Designing a minibinder against a Pseudoalteromonas protein-tyrosine-phosphatase

The target is a protein-tyrosine-phosphatase from Pseudoalteromonas.

Target sequence: MKVMFVCLGNICRSPTAHGIAIKLIRDSQLNQVTVTSSGTASYHVGSPPDKRATEYALSKGVDLSVLRAQQLQKADFYEQDLILVMDQSNYENALALRPADATAKVEKLLWYYPNCPFEDVPDPYYGEDEGFAQVFHLCEVAITHLLEDISKTR

Starting binder sequence: SEEERRNRRLSLELYRKAKRLHKKMKREGKSKEEMKRLIKVMDEAYDLTPKLEFDKALKLLDDFEKEVF

Computed backbone of the complex, before any changes:
């Protein structure tokens, strides 16, 4: 099963989700699940993740340093099984790009978080360090439940 | 269900309290070390939410606030 995490710039939220998923897939031995990430905009293509996101994730045992920003493309809607967006704007932009005959499902990541206090993963870019901790937590819980759901279809 | 709604409300309260405490400490000029301690306490509190231990999570933030103020 191929899953792509999507936010605006692919430097804060979706790389955090991407790195968490790699670690949890490895820890759970879900070898049939592969993950990647992209952004709806091209502003940061080629850039490493935001340093603040990278430092927080590393403190939790998640290494983002090898990841590089890329832009969501029409081909992704044929190649991926599931595209998980961070917020409503990402959702609308992904659906606007999605070809009518594409097979990928487009869903919000937090739909997998039971009892989530938020509809969307907030963008931490213009905020302070506490925002990166909260993004990490929201992603970690949502992805844990996502992977549990995927494992039950075996 | 009513339990799910309660858990969502308490999760939101935890997030809001953490954010308000962070803003208050920044405004009052707390040290970089104290700010790092807050981030660690937030991490510990958030780790309690999948276990539905919201009272303990909120207490962690309240106790830390009393310690630094």
């Amino acid at each position: 099963m191929k899953v792509m995490f999507v936010c605006l710039g692919n430097i804060c939220r979706s790389p955090t989700a991407h790195g968490i998923a790699i670690k949890l897939i490895r820890d759970s031995q879900l070898n049939q699940v592969t993950v990647t990430s992209s952004g709806t905009a091209s502003y940061h293509v080629g850039s490493p993740p935001d340093k603040r996101a990278t430092e927080y994730a590393l403190s939790k045992g998640v290494d983002l340093s090898v990841l590089r920003a890329q832009q969501l493309q029409k081909a992704d809607f044929y190649e991926q099984d599931l595209i998980l967006v961070m917020d409503q704007s990402n959702y609308e932009n992904a659906l606007a790009l999605r070809p009518a005959d594409a097979t990928a499902k487009v869903e919000k990541l937090l739909w997998y978080y039971p009892n989530c206090p938020f509809e969307d993963v907030p963008d931490p870019y213009y905020g302070e360090d506490e925002g990166f901790a909260q993004v990490f937590h929201l992603c970690e819980v949502a992805i844990t439940h996502l992977l549990e759901d995927i494992s039950k279809t075996r | 269900s009513e339990e799910e709604r309660r858990n969502r409300r308490l999760s939101l309260e935890l997030y809001r309290k953490a954010k308000r405490l962070h803003k208050k400490m920044k405004r009052e000029g707390k040290s970089k070390e104290e700010m790092k301690r807050l981030i660690k306490v937030m991490d510990e509190a958030y780790d309690l939410t999948p276990k539905l231990e919201f009272d303990k999570a909120l207490k962690l933030l309240d106790d830390f606030e009393k310690e630094v103020f």

Every structure and outcome described here is a computed prediction, and none has been confirmed by experiment.

The first variant replaces H with K at position 22, in the binder's first helix, and ranks worse than the starting design. An imidazole ring gives way to a flexible, positively charged chain. Neither binder can be placed reliably on the target, so there are no contacts to explain the difference. The starting sequence remains the working design.

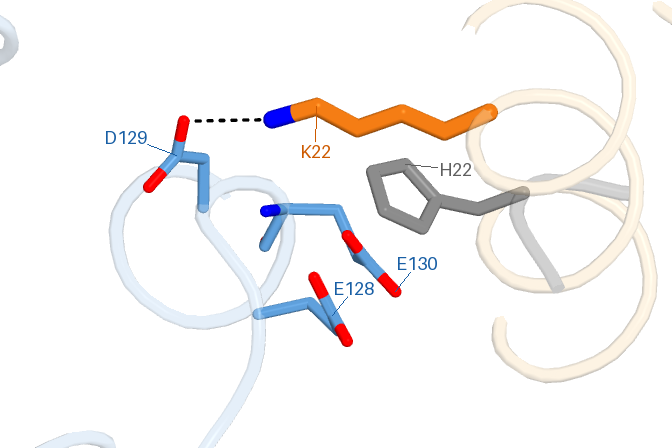
H to K at position 22 near target E128, D129 and E130, with the old side chain in gray, the new one in orange and target residues in blue. The close-ups each come from a single predicted structure, whose polar contacts are dashed; a bond that most other predictions lack is treated as absent in the text.

Next comes Y to T at position 46, in the binder's second helix. It ranks lower. Threonine keeps a hydroxyl group but loses the aromatic ring and most of tyrosine's reach. With the pose still uncertain, the loss cannot be traced to a contact.

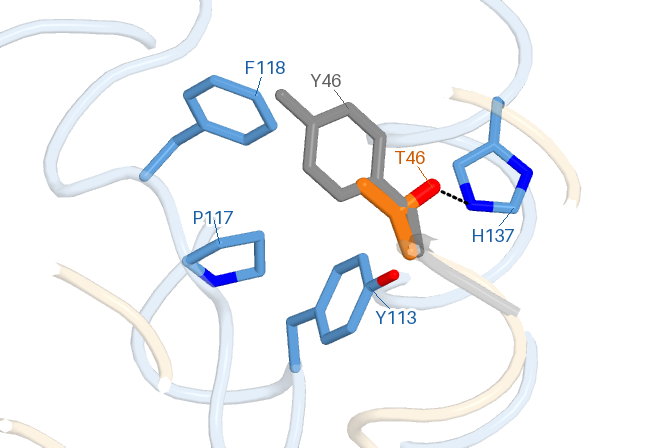
Y to T at position 46, with the old binder overlaid on the new pose beside target Y113, P117, F118 and H137.

Three replacements are made together: K to R at position 26, I to V at position 39 and Y to A at position 46. Predicted affinity decreases. The first, in the first helix, preserves a positive charge, while the two in the second helix remove hydrophobic surface. No dependable pose emerges, and their effects cannot be separated.

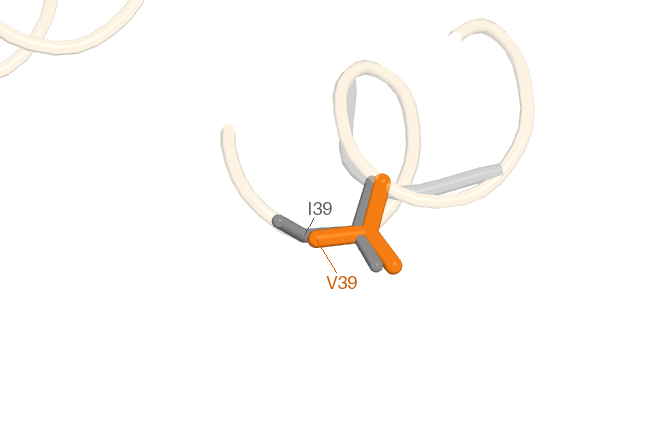
I to V at position 39, with the old binder overlaid on the new pose and no target residue close enough to draw.

With Y to K at position 46, the binder ranks worse. Lysine has length but lacks a flat ring, and it adds a charge. The placement remains unresolved, so this variant suggests only that lysine is a poor substitute for the tyrosine.

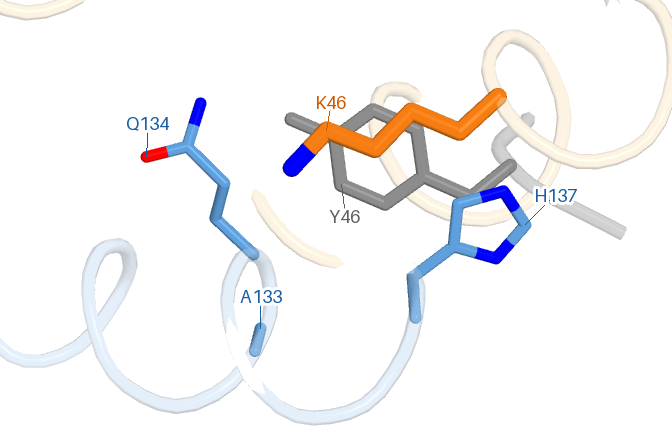
Y to K at position 46, shown with target A133, Q134 and H137.

Another variant combines I to G at position 39, M to E at position 42 and D to S at position 43, all in the second helix. It ranks lower and has no reliable pose. Two hydrophobic side chains are lost, and glycine tends to loosen a helix. Either could matter, but the result gives no verdict on any single replacement.

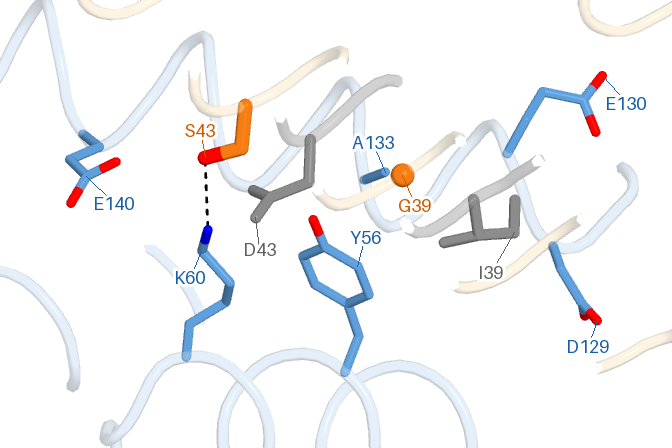
D to S at position 43 and I to G at position 39, among target Y56, K60, D129, E130, A133 and E140.

Replacing L with R at position 12, in the first helix, leaves predicted affinity about unchanged. A contact can now be assigned, with the arginine lying against P117 in a target loop. Its aliphatic stem could suit the proline ring, but the contact brings no clear gain, and the working design keeps its leucine.

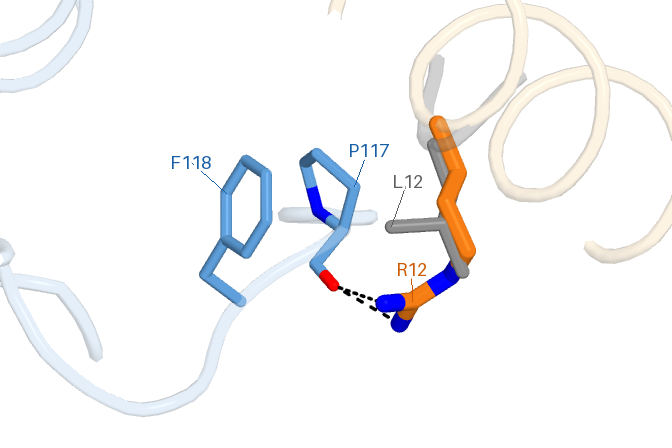
L to R at position 12, beside target P117 and F118.

The replacement of R with Y at position 8, one helical turn earlier, ranks worse. A long, charged side chain becomes a neutral aromatic one. Neither version has a trustworthy pose, so the cause is unknown and arginine stays.

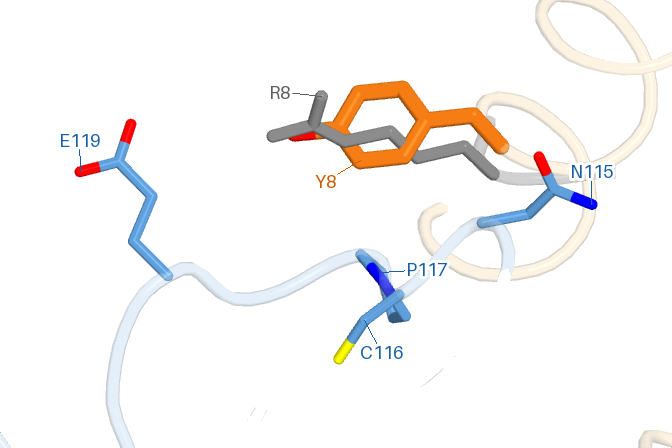
R to Y at position 8, next to target N115, C116, P117 and E119.

D to S at position 43 is now made alone, and predicted affinity increases greatly. Where the aspartate had no reliable placement, the serine forms hydrogen bonds with Y56 and K60 on a target helix. A small, neutral hydroxyl can both donate and accept such bonds. Aspartate might have seemed a natural partner for K60, so the advantage plausibly comes from close fit or from not having to strip water off a charge.

This variant becomes the working design. The same serine was part of a triple replacement that ranked lower, which shows how accompanying changes can hide a useful one.

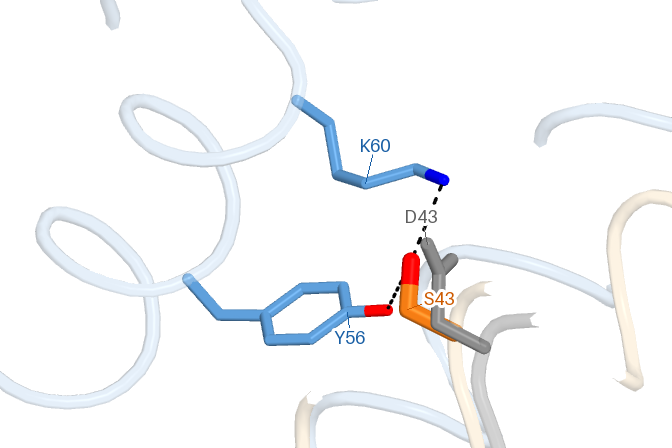
D to S at position 43, with target Y56 and K60.

On this background, S to Y at position 11 ranks far worse. The serine, in the first helix, rests against target P117, and with tyrosine the complex loses its well-defined pose. A much larger side chain may call for adjustments that this particular sequence cannot make, although the contacts do not establish that. The replacement is not kept.

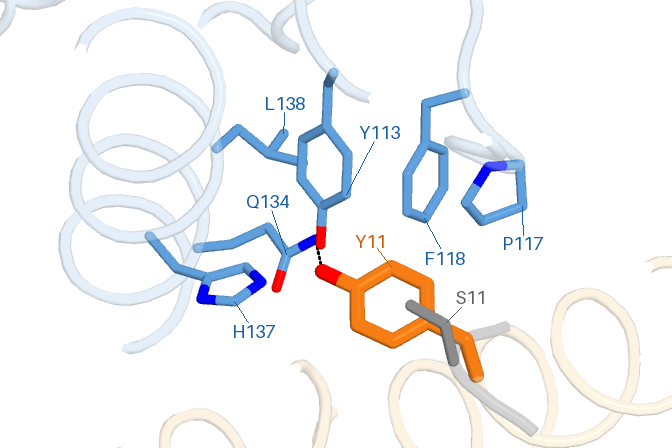
S to Y at position 11, among target Y113, P117, F118, Q134, H137 and L138.

Y to P at position 46 brings a large decrease in predicted affinity. In the working design, Y46 lies against A133 and H137 on a target helix, where its ring can cover a small methyl group and meet the imidazole. Proline offers no comparable surface and lacks the backbone NH that a helix needs. Both drawbacks may contribute, and the pose becomes uncertain.

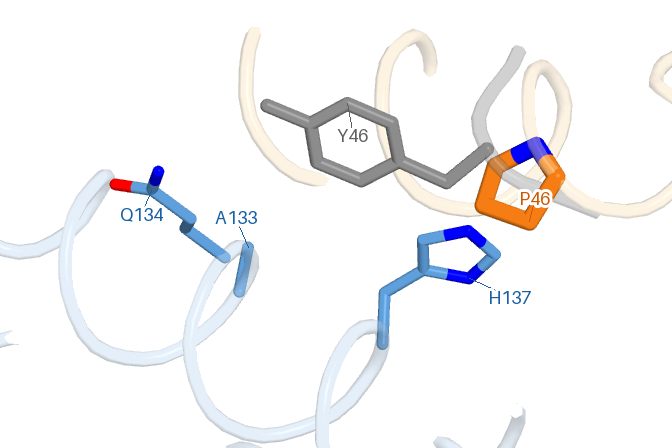
Y to P at position 46, with the variant overlaid on the earlier pose near target A133, Q134 and H137.

When L is replaced with F at position 12, the binder ranks lower. Both side chains touch target P117 and F118, so the ring gains no new partner. Meanwhile, on the other helix, binder S43 loses its hydrogen bond to target Y56. The bulkier, stiffer residue may shift the binder enough to disturb that distant bond, and leucine is retained.

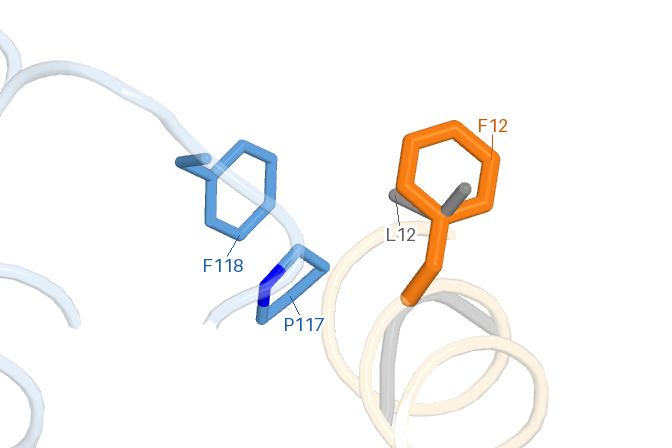
L to F at position 12, alongside target P117 and F118.

The next variant carries E to V at position 4, K to I at position 19 and S to D at position 43. It ranks far worse. In the working design, binder E4 meets target N115, K19 grazes E130, and S43 bonds to Y56 and K60. The variant puts hydrophobic groups opposite the first two polar partners, and no reliable pose survives. Undoing the serine is a likely cause, given its earlier effect, but the other replacements may add to the loss.

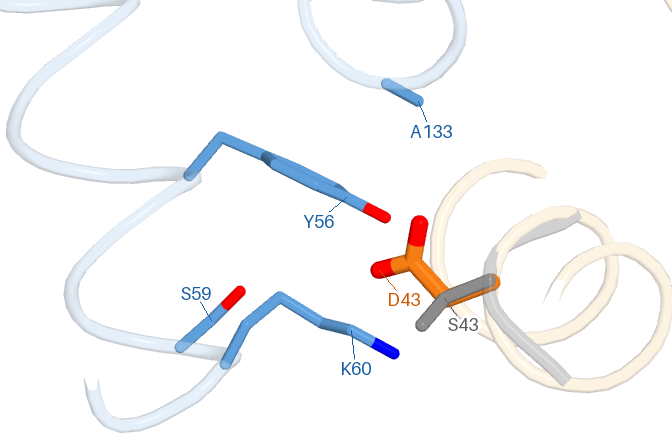
S to D at position 43, with the variant overlaid on the earlier pose near target Y56, S59, K60 and A133.

For Y to I at position 46, predicted affinity decreases sharply. The tyrosine's contacts with target A133 and H137 give way to an uncertain placement. Isoleucine is hydrophobic but short and branched, which suggests that hydrophobicity alone does not satisfy this site.

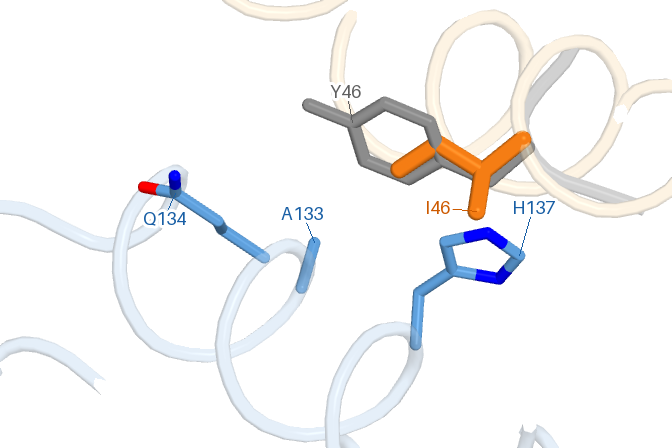
Y to I at position 46, with the variant overlaid on the earlier pose beside target A133, Q134 and H137.

L to W at position 12, S to D at position 43 and Y to W at position 46 together rank far lower. The original residues reach three target patches: P117 and F118, Y56 and K60, and A133 and H137. None of these contacts can be assigned in the variant. The large indole rings might crowd the interface, but with the serine also gone, tryptophan cannot be judged at either position.

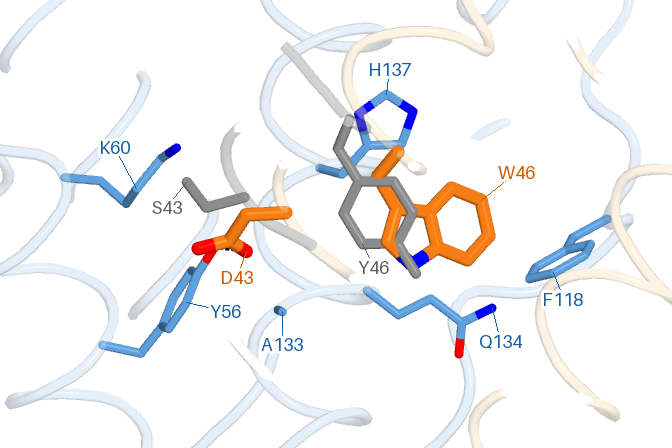
Y to W at position 46 and S to D at position 43, with target Y56, K60, F118, A133, Q134 and H137.

The same positions now receive L to M at position 12, S to D at position 43 and Y to Q at position 46. This variant also ranks far worse, without a settled pose. Methionine is a mild substitute for leucine against target P117 and F118, whereas glutamine removes the ring that met A133 and H137. The restored aspartate is common to this variant and the previous one, and might account for much of both losses.

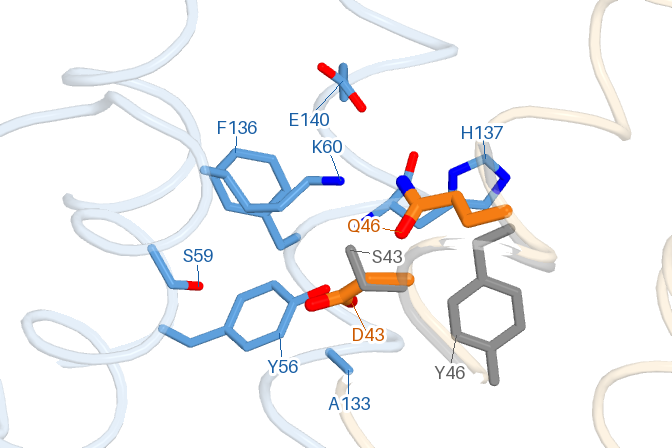
Y to Q at position 46 and S to D at position 43, overlaid on the earlier pose near target Y56, K60, A133, H137 and E140.

A single replacement, Y to F at position 46, ranks far lower. Phenylalanine still lies against target A133 and H137, so the contacts do not explain the drop. The only chemical difference is the hydroxyl group, which therefore appears to matter even though no hydrogen bond is identified for it. The working design keeps Y46.

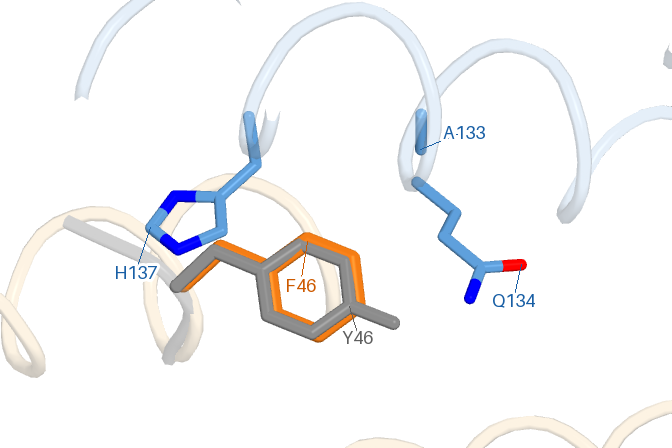
Y to F at position 46, next to target A133, Q134 and H137.

With H to Y at position 22, predicted affinity increases. Both residues lie against target E128 and E130, where a loop runs into a helix. The partners are unchanged, but the larger ring may cover their side chains more fully. Lysine ranked worse here in the starting design despite these acidic residues, which hints that an aromatic surface is more useful than a positive charge. Y22 joins S43 in the working design.

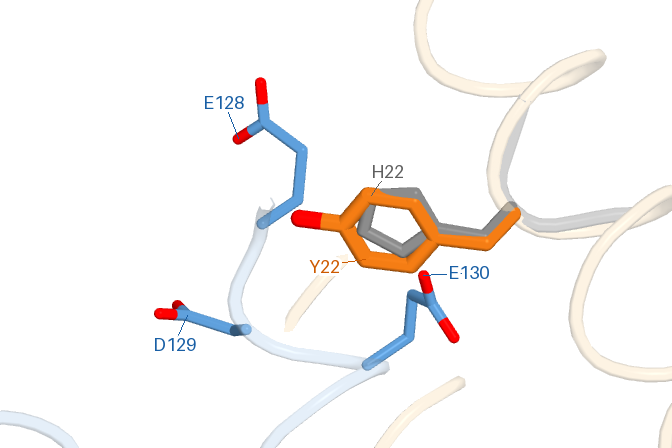
H to Y at position 22, with target E128, D129 and E130.

The following variant combines S to Y at position 11, M to I at position 42 and P to F at position 50, and it ranks higher. Where S11 touched only target P117, Y11 also reaches F118, H137 and L138, a largely nonpolar patch suited to a ring. P50 only brushed target H137, whereas F50 lies on V141 and T144, and removing proline may also steady the second helix. I42 makes only slight contact with target E130 and A133, where M42 rested against E130.

Other contacts shift too. Binder E4 gains a backbone hydrogen bond to target N115, K19 settles against E130, and Y22 reaches D129. Binder Y15 loses its hydrogen bonds to target Y113 and H137 and its contact with P117.

All three replacements enter the working design, and none can take the credit alone. Tyrosine at position 11 ranked far worse by itself, before Y22 was present, so its value seems to depend on the surrounding sequence.

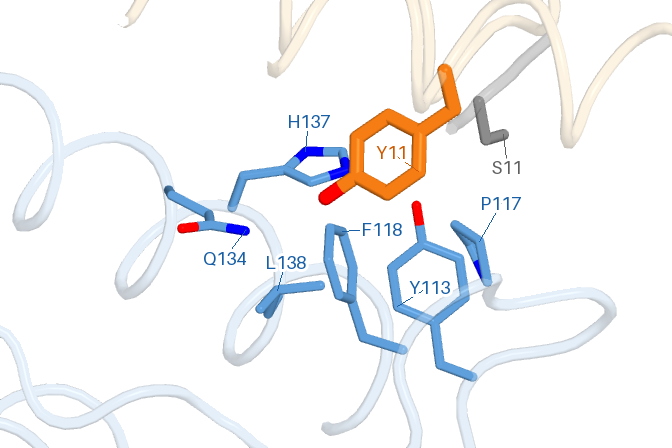
S to Y at position 11, shown with target Y113, P117, F118, Q134, H137 and L138.

K to D at position 26, I to N at position 42 and F to V at position 50 are then made together. Predicted affinity decreases greatly, and the pose is no longer reliable. K26 formed a salt bridge with target E128, which aspartate would be expected to repel. Asparagine puts a polar group where I42 lightly touched target E130 and A133, and valine has less reach toward V141 and T144. Any of these could contribute, and none is kept.

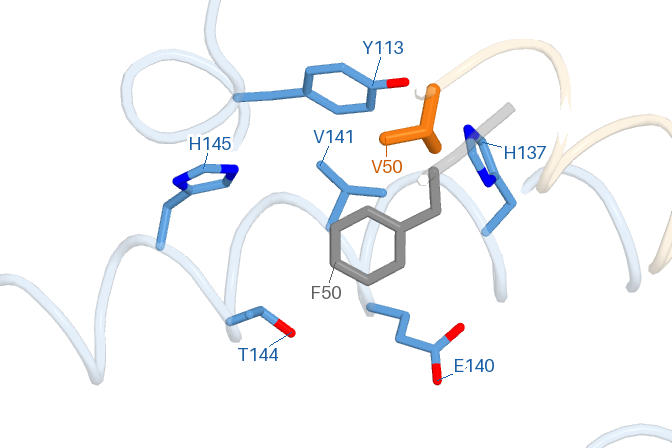
F to V at position 50, among target Y113, H137, E140, V141, T144 and H145.

The best design overall is thus the one with Y11, Y22, I42, S43 and F50. It ranks far better than the start and has a confidently predicted interface.

Final binder sequence: SEEERRNRRLYLELYRKAKRLYKKMKREGKSKEEMKRLIKVISEAYDLTFKLEFDKALKLLDDFEKEVF

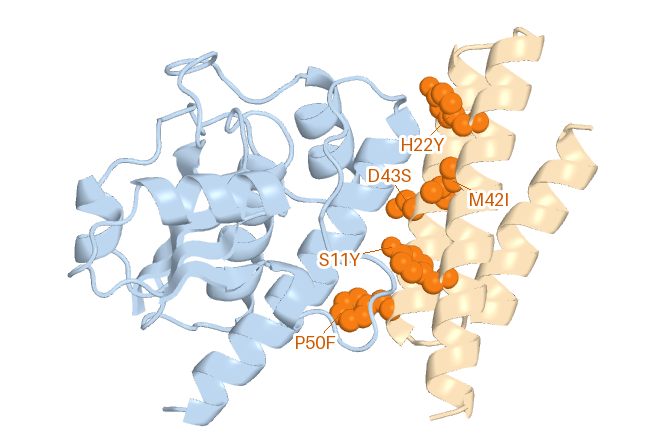
The whole final complex, with the target in pale blue, the binder in pale orange and side chains that differ from the start as orange spheres.

For this target, the predictions favor two helices that combine aromatic packing with well-placed polar groups. The clearest preferences are on the binder's second helix: a small, neutral serine at position 43 to bond with target Y56 and K60, and tyrosine at position 46 against A133, Q134 and H137. Around them, I39 lies on target Y56, D129 and E130, and F50 covers V141 and T144. Binder D47 forms a salt bridge with target K60, though it also sits near the like charge of E140.

On the first helix, the favored design sets R8, Y11, L12 and Y15 against the target loop containing P117 and F118, with E4 meeting N115. Further along, binder K19, Y22 and K26 face the acidic target stretch of E128, D129 and E130, with tyrosine preferred at position 22 and a positive charge at position 26 paired with E128. Y11, I42 and F50 are supported only as a set.

The predictions argue against aspartate at position 43, phenylalanine at position 12, and every substitute tried alone for Y46, even phenylalanine. With less certainty, they also discourage the combination of an acidic residue at position 26, a polar one at position 42 and a smaller side chain at position 50.